# Side-chain changes in a minibinder against ribonuclease HII

Target, ribonuclease HII from Bacillota: MDWLTYEHALYAQGFGTVCGVDEAGRGPLAGPVFAAAVILPRGVMIEGVNDSKKLSEKRREILFDRIRDQALACAVASADEREIAEYNILGASLLAMRRAVSSLQIPAQAALVDGNRDPLLTIPSTCVVRGDARCACIAAASILAKVSRDRYMLELDAKYPQYGFAKHKGYPTRAHYEAILRYGPCPAHRLYFLRNLEEKRKQYAGA

Starting binder, 74 residues: MISPRVIFGFMESVYGNGDPRYRAQVAARLMRKLRRHGQVTEREGREFFRELVRVREYRDLRRLLRRLLRVAAR

Predicted starting complex, target first:
Amino acid sequence: MDWLTYEHALYAQGFGTVCGVDEAGRGPLAGPVFAAAVILPRGVMIEGVNDSKKLSEKRREILFDRIRDQALACAVASADEREIAEYNILGASLLAMRRAVSSLQIPAQAALVDGNRDPLLTIPSTCVVRGDARCACIAAASILAKVSRDRYMLELDAKYPQYGFAKHKGYPTRAHYEAILRYGPCPAHRLYFLRNLEEKRKQYAGA
Amino acid sequence: MISPRVIFGFMESVYGNGDPRYRAQVAARLMRKLRRHGQVTEREGREFFRELVRVREYRDLRRLLRRLLRVAAR
């Protein structure tokens, strides 16, 4: 597999500066959705960068520092719970991506975006399905977004320790639902994602 | 420590983009990274910056790379 195929294709089209874009946190019941944009030096695949979902937390933290050290530019952005409620999760994810790209210290001329939905950037973009497993700059962006969101969820755990955010990162685990049923939701919860809470109460009462 | 491969990648990124503003931004970022890692002095960084942003020929880029790598490896 050539992790630089997509970047090289854009260079051949005359785009001198290409970023990769990915998001983290569409599925959780709490916390913002994050996105990142990364511009890698030409010809560079950062050692150890793979699909972030396959790496340990500790390994991702090491790679986070390595990416920041080696990238031409990178940026992380988010869309919060209010924005998720206003624009839905898909719209909020695309907003976070637009914010990440616009925040790059060196403007990108084209973007390679994970997934299959156009984030409506002001620069040309190409969607790459499963791009975090196929494209070097998207894989790097995936790690930045994931680590940044995980760090945010640790801070949230300190503020609301009763939900277990440090472990489940807000994802819809049984432990997370049981905590919500016991304590009620906190301000960081995505209330629309909890519309099935009574169904979960009945499900777990029978266990 | 910034590796030779990453240094070359930065330099190729400068060479491959004709916009003087982009060239200056990328070159400056490379020199700041090298300085933070102790691989160049402030004076060396300014000198390499000036040469890098003005490189027009690939063989001059390779020549500059060899000089920079010697300095960075001290």

All structures and binding outcomes described here came from computational prediction, and none was measured.

The site on the target comprised the loop at L40–V44, the stretch from R68 to L72 where a helix gives way to a strand, the loop at Q105–Q109, and G16 and T17.

In the starting model, binder helix 1 ran along the first of these loops. Its R5 hydrogen-bonded to the backbone of target G43, and its G9, S13 and G16 hydrogen-bonded to target R42. Binder V6 rested on target Q70, and binder F10 lay against target P41, A71 and L72. Just beyond the helix, binder N17 bonded to target T17. From helix 2, Y22 met target I106, R29 met target L72, and K33 and H37 reached target D69.

Each variant was made from, and compared with, the best design up to that point, called the parent sequence.

## 1. E12F

E12, on binder helix 1, only grazed target R42. Changing it to phenylalanine sent computed binding sharply down. The ring lay against R42, but the backbone hydrogen bonds from binder G9 and G16 to that residue disappeared. The added bulk probably kept the helix from seating closely on the target loop, and the change was dropped.

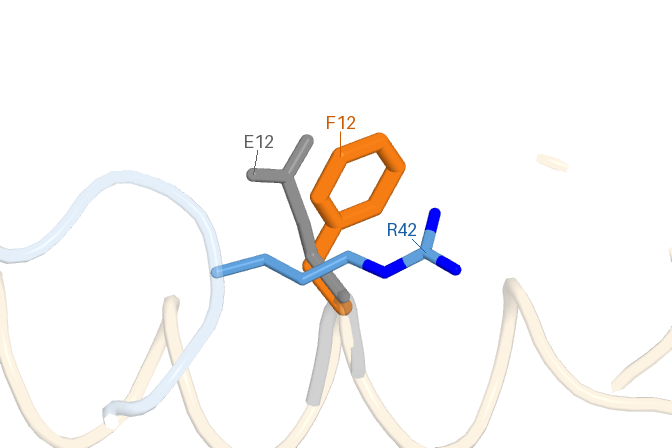
E12F beside target R42, with the old side chain in gray, the new one in orange and the target in blue. Only one of the repeated predictions is pictured each time, with dashes for its possible hydrogen bonds; the text goes by what most predictions agree on, which may be fewer bonds.

## 2. V26I

Binder V26, on helix 2, was just within reach of target L72 and I106. With isoleucine there, the variant outperformed the parent sequence in silico by a wide margin. I26 settled against target L72, while binder N17 lost its hydrogen bond to target T17. The extra carbon likely closed a gap over a hydrophobic patch. V26I was carried forward.

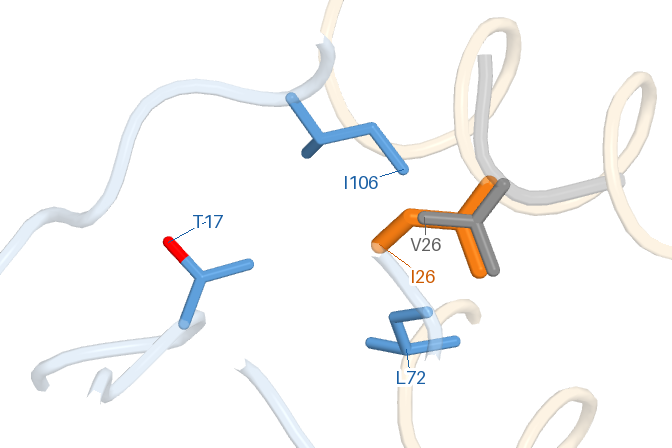
V26I with target T17, L72 and I106.

## 3. G16Q

Glutamine replaced binder G16, whose backbone hydrogen-bonded to target R42 from the end of helix 1. Computed binding was essentially unchanged. Q16 leaned on R42 in place of that bond, suggesting an even trade between the two kinds of contact. The parent sequence kept its glycine.

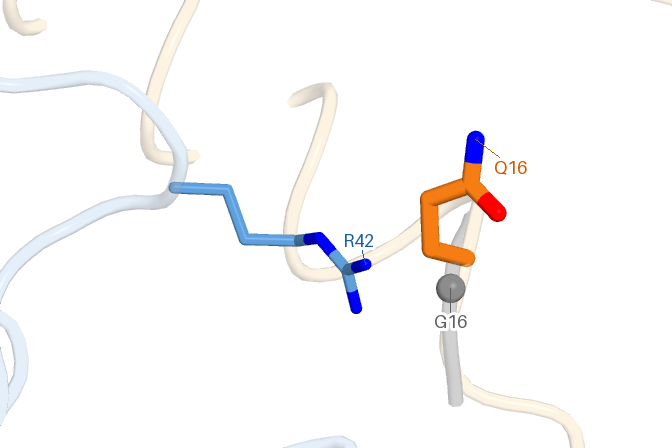
G16Q next to target R42.

## 4. Q25F

Q25, on binder helix 2, lay against target I106 and was changed to phenylalanine. This variant underperformed in silico.

F25 covered target Q105 as well as I106, binder V6 reached target V44, and binder R29 bonded to the backbone of target A71. However, binder Y22 left target T17 and Q109, and binder G16 lost its bond to target R42. Making room for the rigid ring may have shifted the binder at a net cost. The change was not kept.

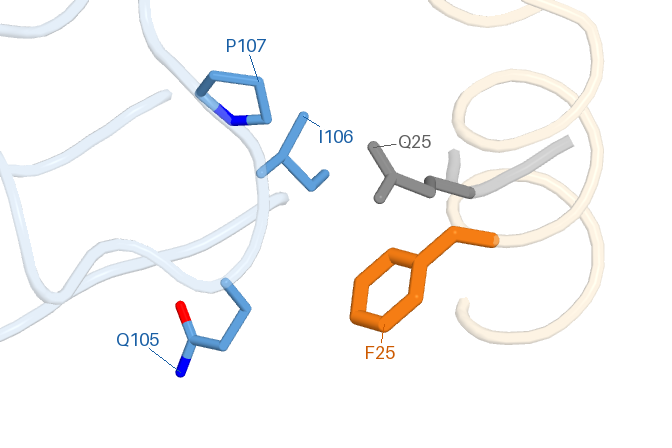
Q25F with target Q105, I106 and P107.

## 5. G9A and E12D

This variant changed binder G9, which shared a backbone-to-backbone hydrogen bond with target R42, and binder E12, which brushed the same arginine. Together the changes were expected to reduce affinity greatly.

A9 touched target P41 instead of bonding to R42, D12 had no lasting contact, and binder G16 also lost its bond to R42. Glycine lets backbones approach closely, so even a methyl group could have acted as a wedge, although the effect of E12D could not be separated. Neither change was retained.

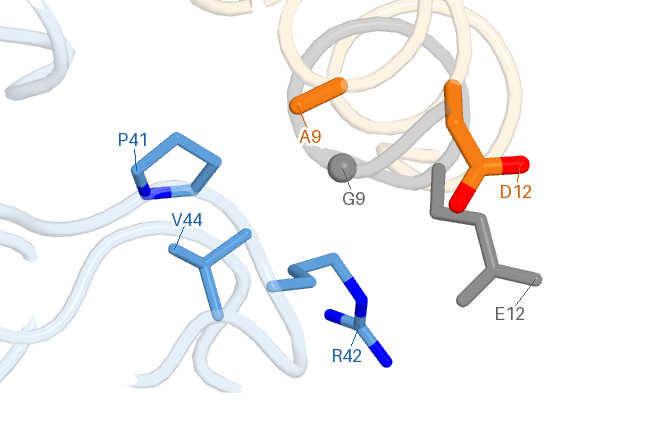
G9A and E12D near target P41, R42 and V44.

## 6. F10Q

Binder F10 sat among target P41, A71 and L72. When it became glutamine, computed binding fell steeply, and the binder could no longer be placed reliably on the target. A flexible polar amide was presumably a poor substitute for an aromatic ring on this nonpolar surface. F10 stayed.

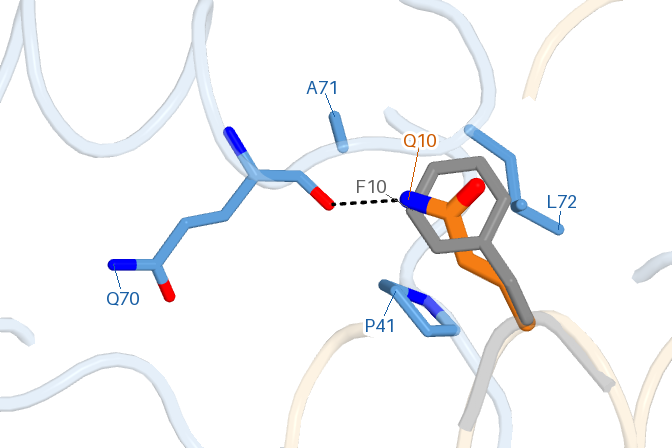
F10Q with target P41, Q70, A71 and L72.

## 7. F10N and Q25M

Asparagine replaced the same binder F10, and methionine replaced binder Q25, which rested on target I106. The pair underperformed severely in silico. The position of the binder was too uncertain for new contacts to be read. Given F10Q, loss of the ring was the likelier cause, though this variant did not isolate it. The parent sequence stood.

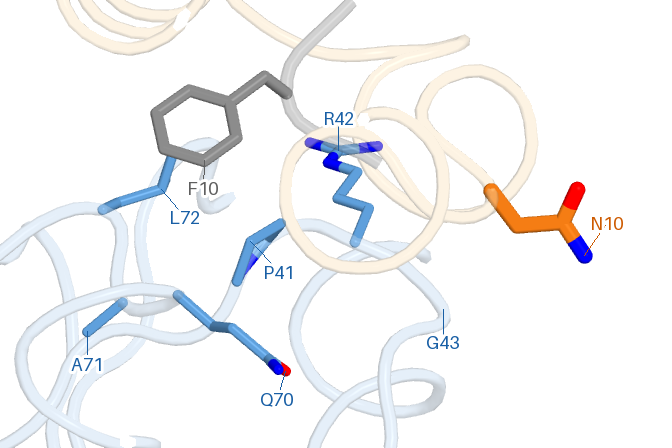
F10N laid onto the earlier design's pose, with target P41, R42, G43, Q70, A71 and L72.

## 8. S13H

Binder S13, on helix 1, hydrogen-bonded to the backbone of target R42 and touched target L72. Histidine in its place was expected to reduce affinity.

H13 reached widely, contacting target Y11, P41, R42 and L72 and bonding to the backbones of target G16 and R42. Binder V6 also gained target V44. Yet binder G9 and G16 lost their bonds to R42, and binder Y22 came off target T17. The larger side chain seemed to win its contacts at the expense of the surrounding fit, and serine was retained.

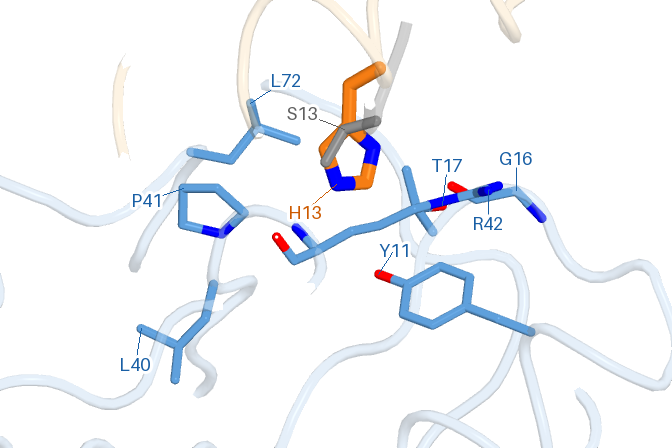
S13H among target Y11, G16, T17, L40, P41, R42 and L72.

## 9. I2L

I2, in the binder's N-terminal loop, made only glancing contact with target D69. With leucine there, computed binding went up. L2 was just as marginal a neighbor of D69, so the contacts did not explain the gain. I2L joined V26I in the parent sequence.

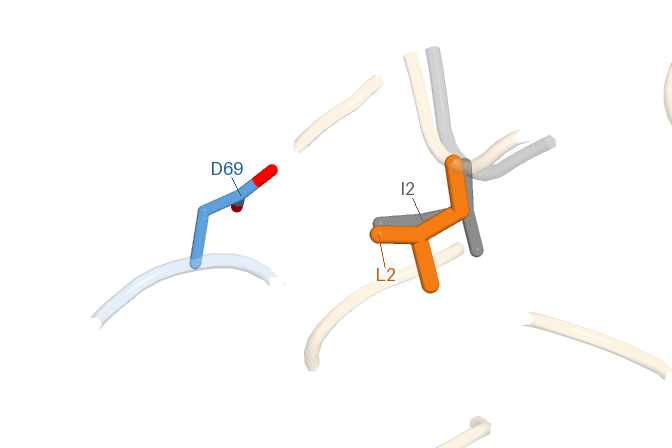
I2L near target D69.

## 10. V6S

Binder V6, on helix 1, pressed against target Q70 and was changed to serine. The variant fell far short of the parent sequence in silico. S6 merely skimmed target P41, V44 and Q70. The small polar side chain probably left unfilled a space that valine's branched hydrocarbon had occupied. The change was discarded.

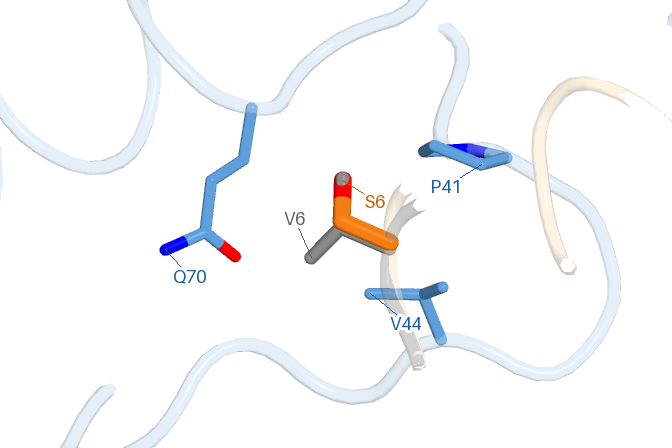
V6S with target P41, V44 and Q70.

## 11. Y22I and R29T

Both changes lay on binder helix 2. Y22 had spread over target T17, I106, P107 and Q109, while R29 had bonded to the backbone of target L72 and lain along L72, Q105 and I106. The combination was expected to enhance affinity.

I22 kept contact only with target Q109, and T29 scarcely reached L72 and I106. Meanwhile, binder N17 came against target G16 and formed a hydrogen bond with target Q109. The smaller side chains may have let the binder's loop settle closer, but neither change could be credited alone. Both were carried forward.

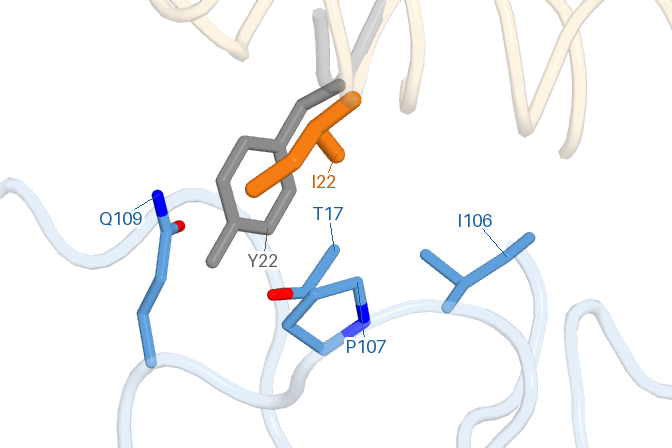
Y22I with target T17, I106, P107 and Q109.

## 12. Q25M

Binder Q25, still against target I106, was changed to methionine on its own. The variant performed about level with the parent sequence in silico. M25 touched target P107 as well as I106. A flexible chain of about glutamine's size apparently fitted more easily than the phenylalanine ring had, without adding a clear benefit. Q25 remained.

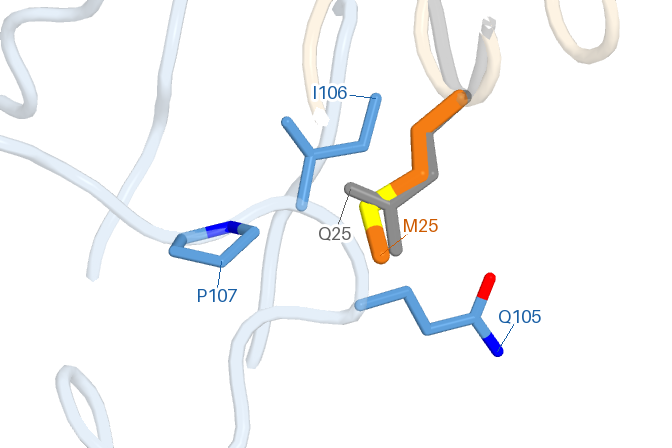
Q25M beside target Q105, I106 and P107.

## 13. G16E

Binder G16, with its backbone bond to target R42, was changed to glutamate. Computed binding held roughly steady. E16 lay against R42 instead, and binder N17 lost contact with target G16. As with glutamine, side-chain contact seemed to offset what was lost, and a negative charge near the arginine brought no evident advantage. The change was not adopted.

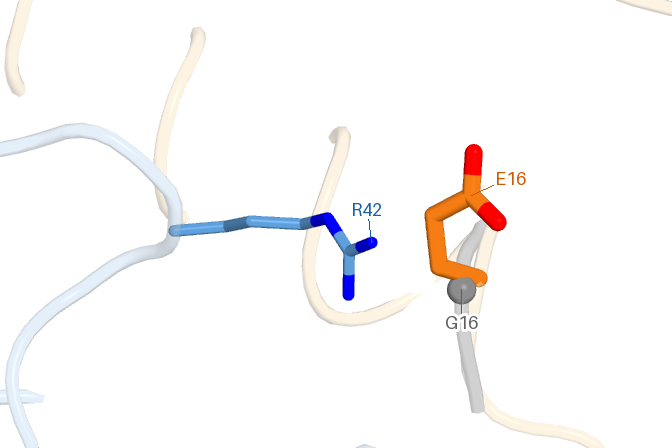
G16E next to target R42.

## 14. V6A and N17Y

Alanine replaced binder V6, which rested on target Q70, and tyrosine replaced binder N17, which touched target G16 and bonded to target Q109. Computed binding dropped a long way.

A6 still met Q70, and Y17 kept a bond to Q109 while lying across target G16, T17 and Q109. Elsewhere, binder F10 lost target Q70, binder S13 lost target L72, and binder I22 moved from target Q109 to P107. The V6S result made the smaller residue at position 6 a plausible cause, but the tyrosine could also have displaced the binder. Neither change was kept.

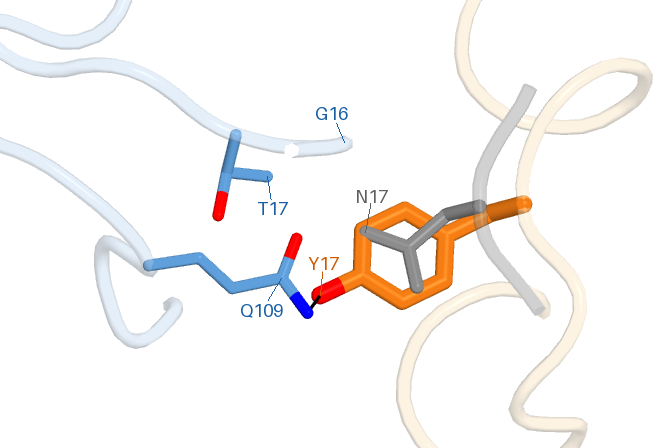
N17Y with target G16, T17 and Q109.

## 15. K33W

Binder K33, on helix 2, lay against target D69 and hydrogen-bonded to the backbones of target R68 and D69. The tryptophan variant underperformed in silico.

W33 still touched D69 but made neither bond. The bonds from binder H37 to target D69 and from binder R5 to target G43 vanished too. Lysine's positive tip likely suited the exposed carbonyls and acidic side chain near the end of the target helix in a way that an indole could not. K33 was retained.

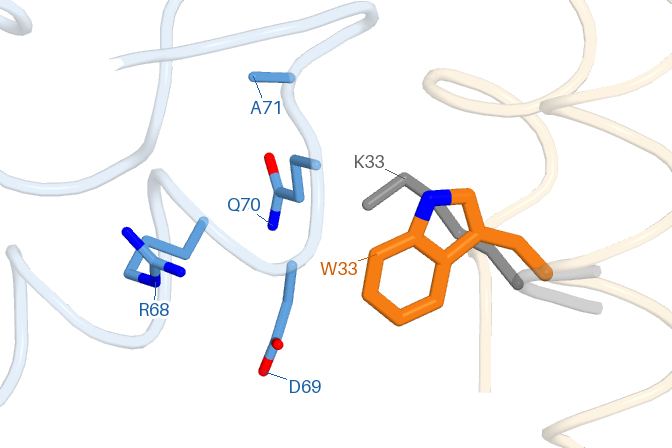
K33W with target R68, D69, Q70 and A71.

## The resulting design and what the target favored

The best design carried I2L, Y22I, V26I and R29T, and it far outperformed the starting binder in silico, with a confidently predicted interface.

Final sequence: MLSPRVIFGFMESVYGNGDPRIRAQIAATLMRKLRRHGQVTEREGREFFRELVRVREYRDLRRLLRRLLRVAAR

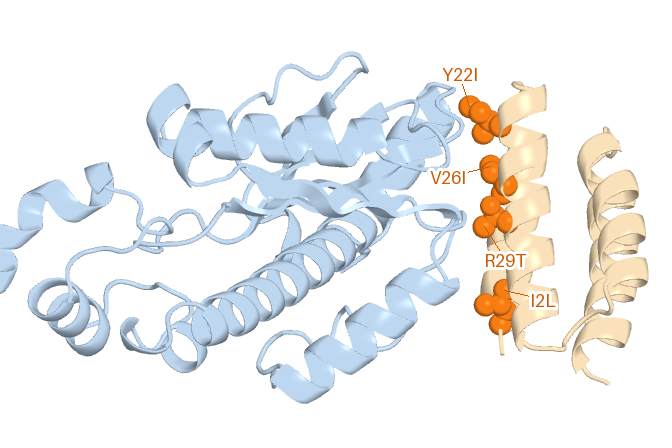
The final complex, with the target in pale blue, the binder in pale orange and the side chains that differ from the start as orange spheres.

The predictions favored a binder whose helix 1 lay close along the target's P41–G43 loop. That meant glycine at position 9 and a small hydrogen-bonding serine at 13, both engaging the backbone of target R42, with binder R5 bonding to target G43. The same helix did best with a branched nonpolar valine at 6 against target Q70, and an aromatic ring at 10 against target P41, Q70 and L72.

On helix 2, the predictions favored isoleucine at 26 over target L72 and I106, the largest gain from a single change. They also favored lysine at 33, which bonded to target D69 alongside binder H37. The smaller I22 and T29 were preferred as a pair, accompanied by a bond from binder N17 to target Q109. Near the N-terminus, leucine at 2 helped for no visible reason. Position 16 tolerated glutamine or glutamate, and position 25 tolerated methionine.

The predictions disfavored the polar replacements tried at binder positions 6 and 10, and rings at 12, 13, 25 and 33. Each of those rings touched the target, yet each came with lost hydrogen bonds to the target's R42–G43 segment and lower computed binding. A new contact was therefore best judged together with what it displaced elsewhere in the interface.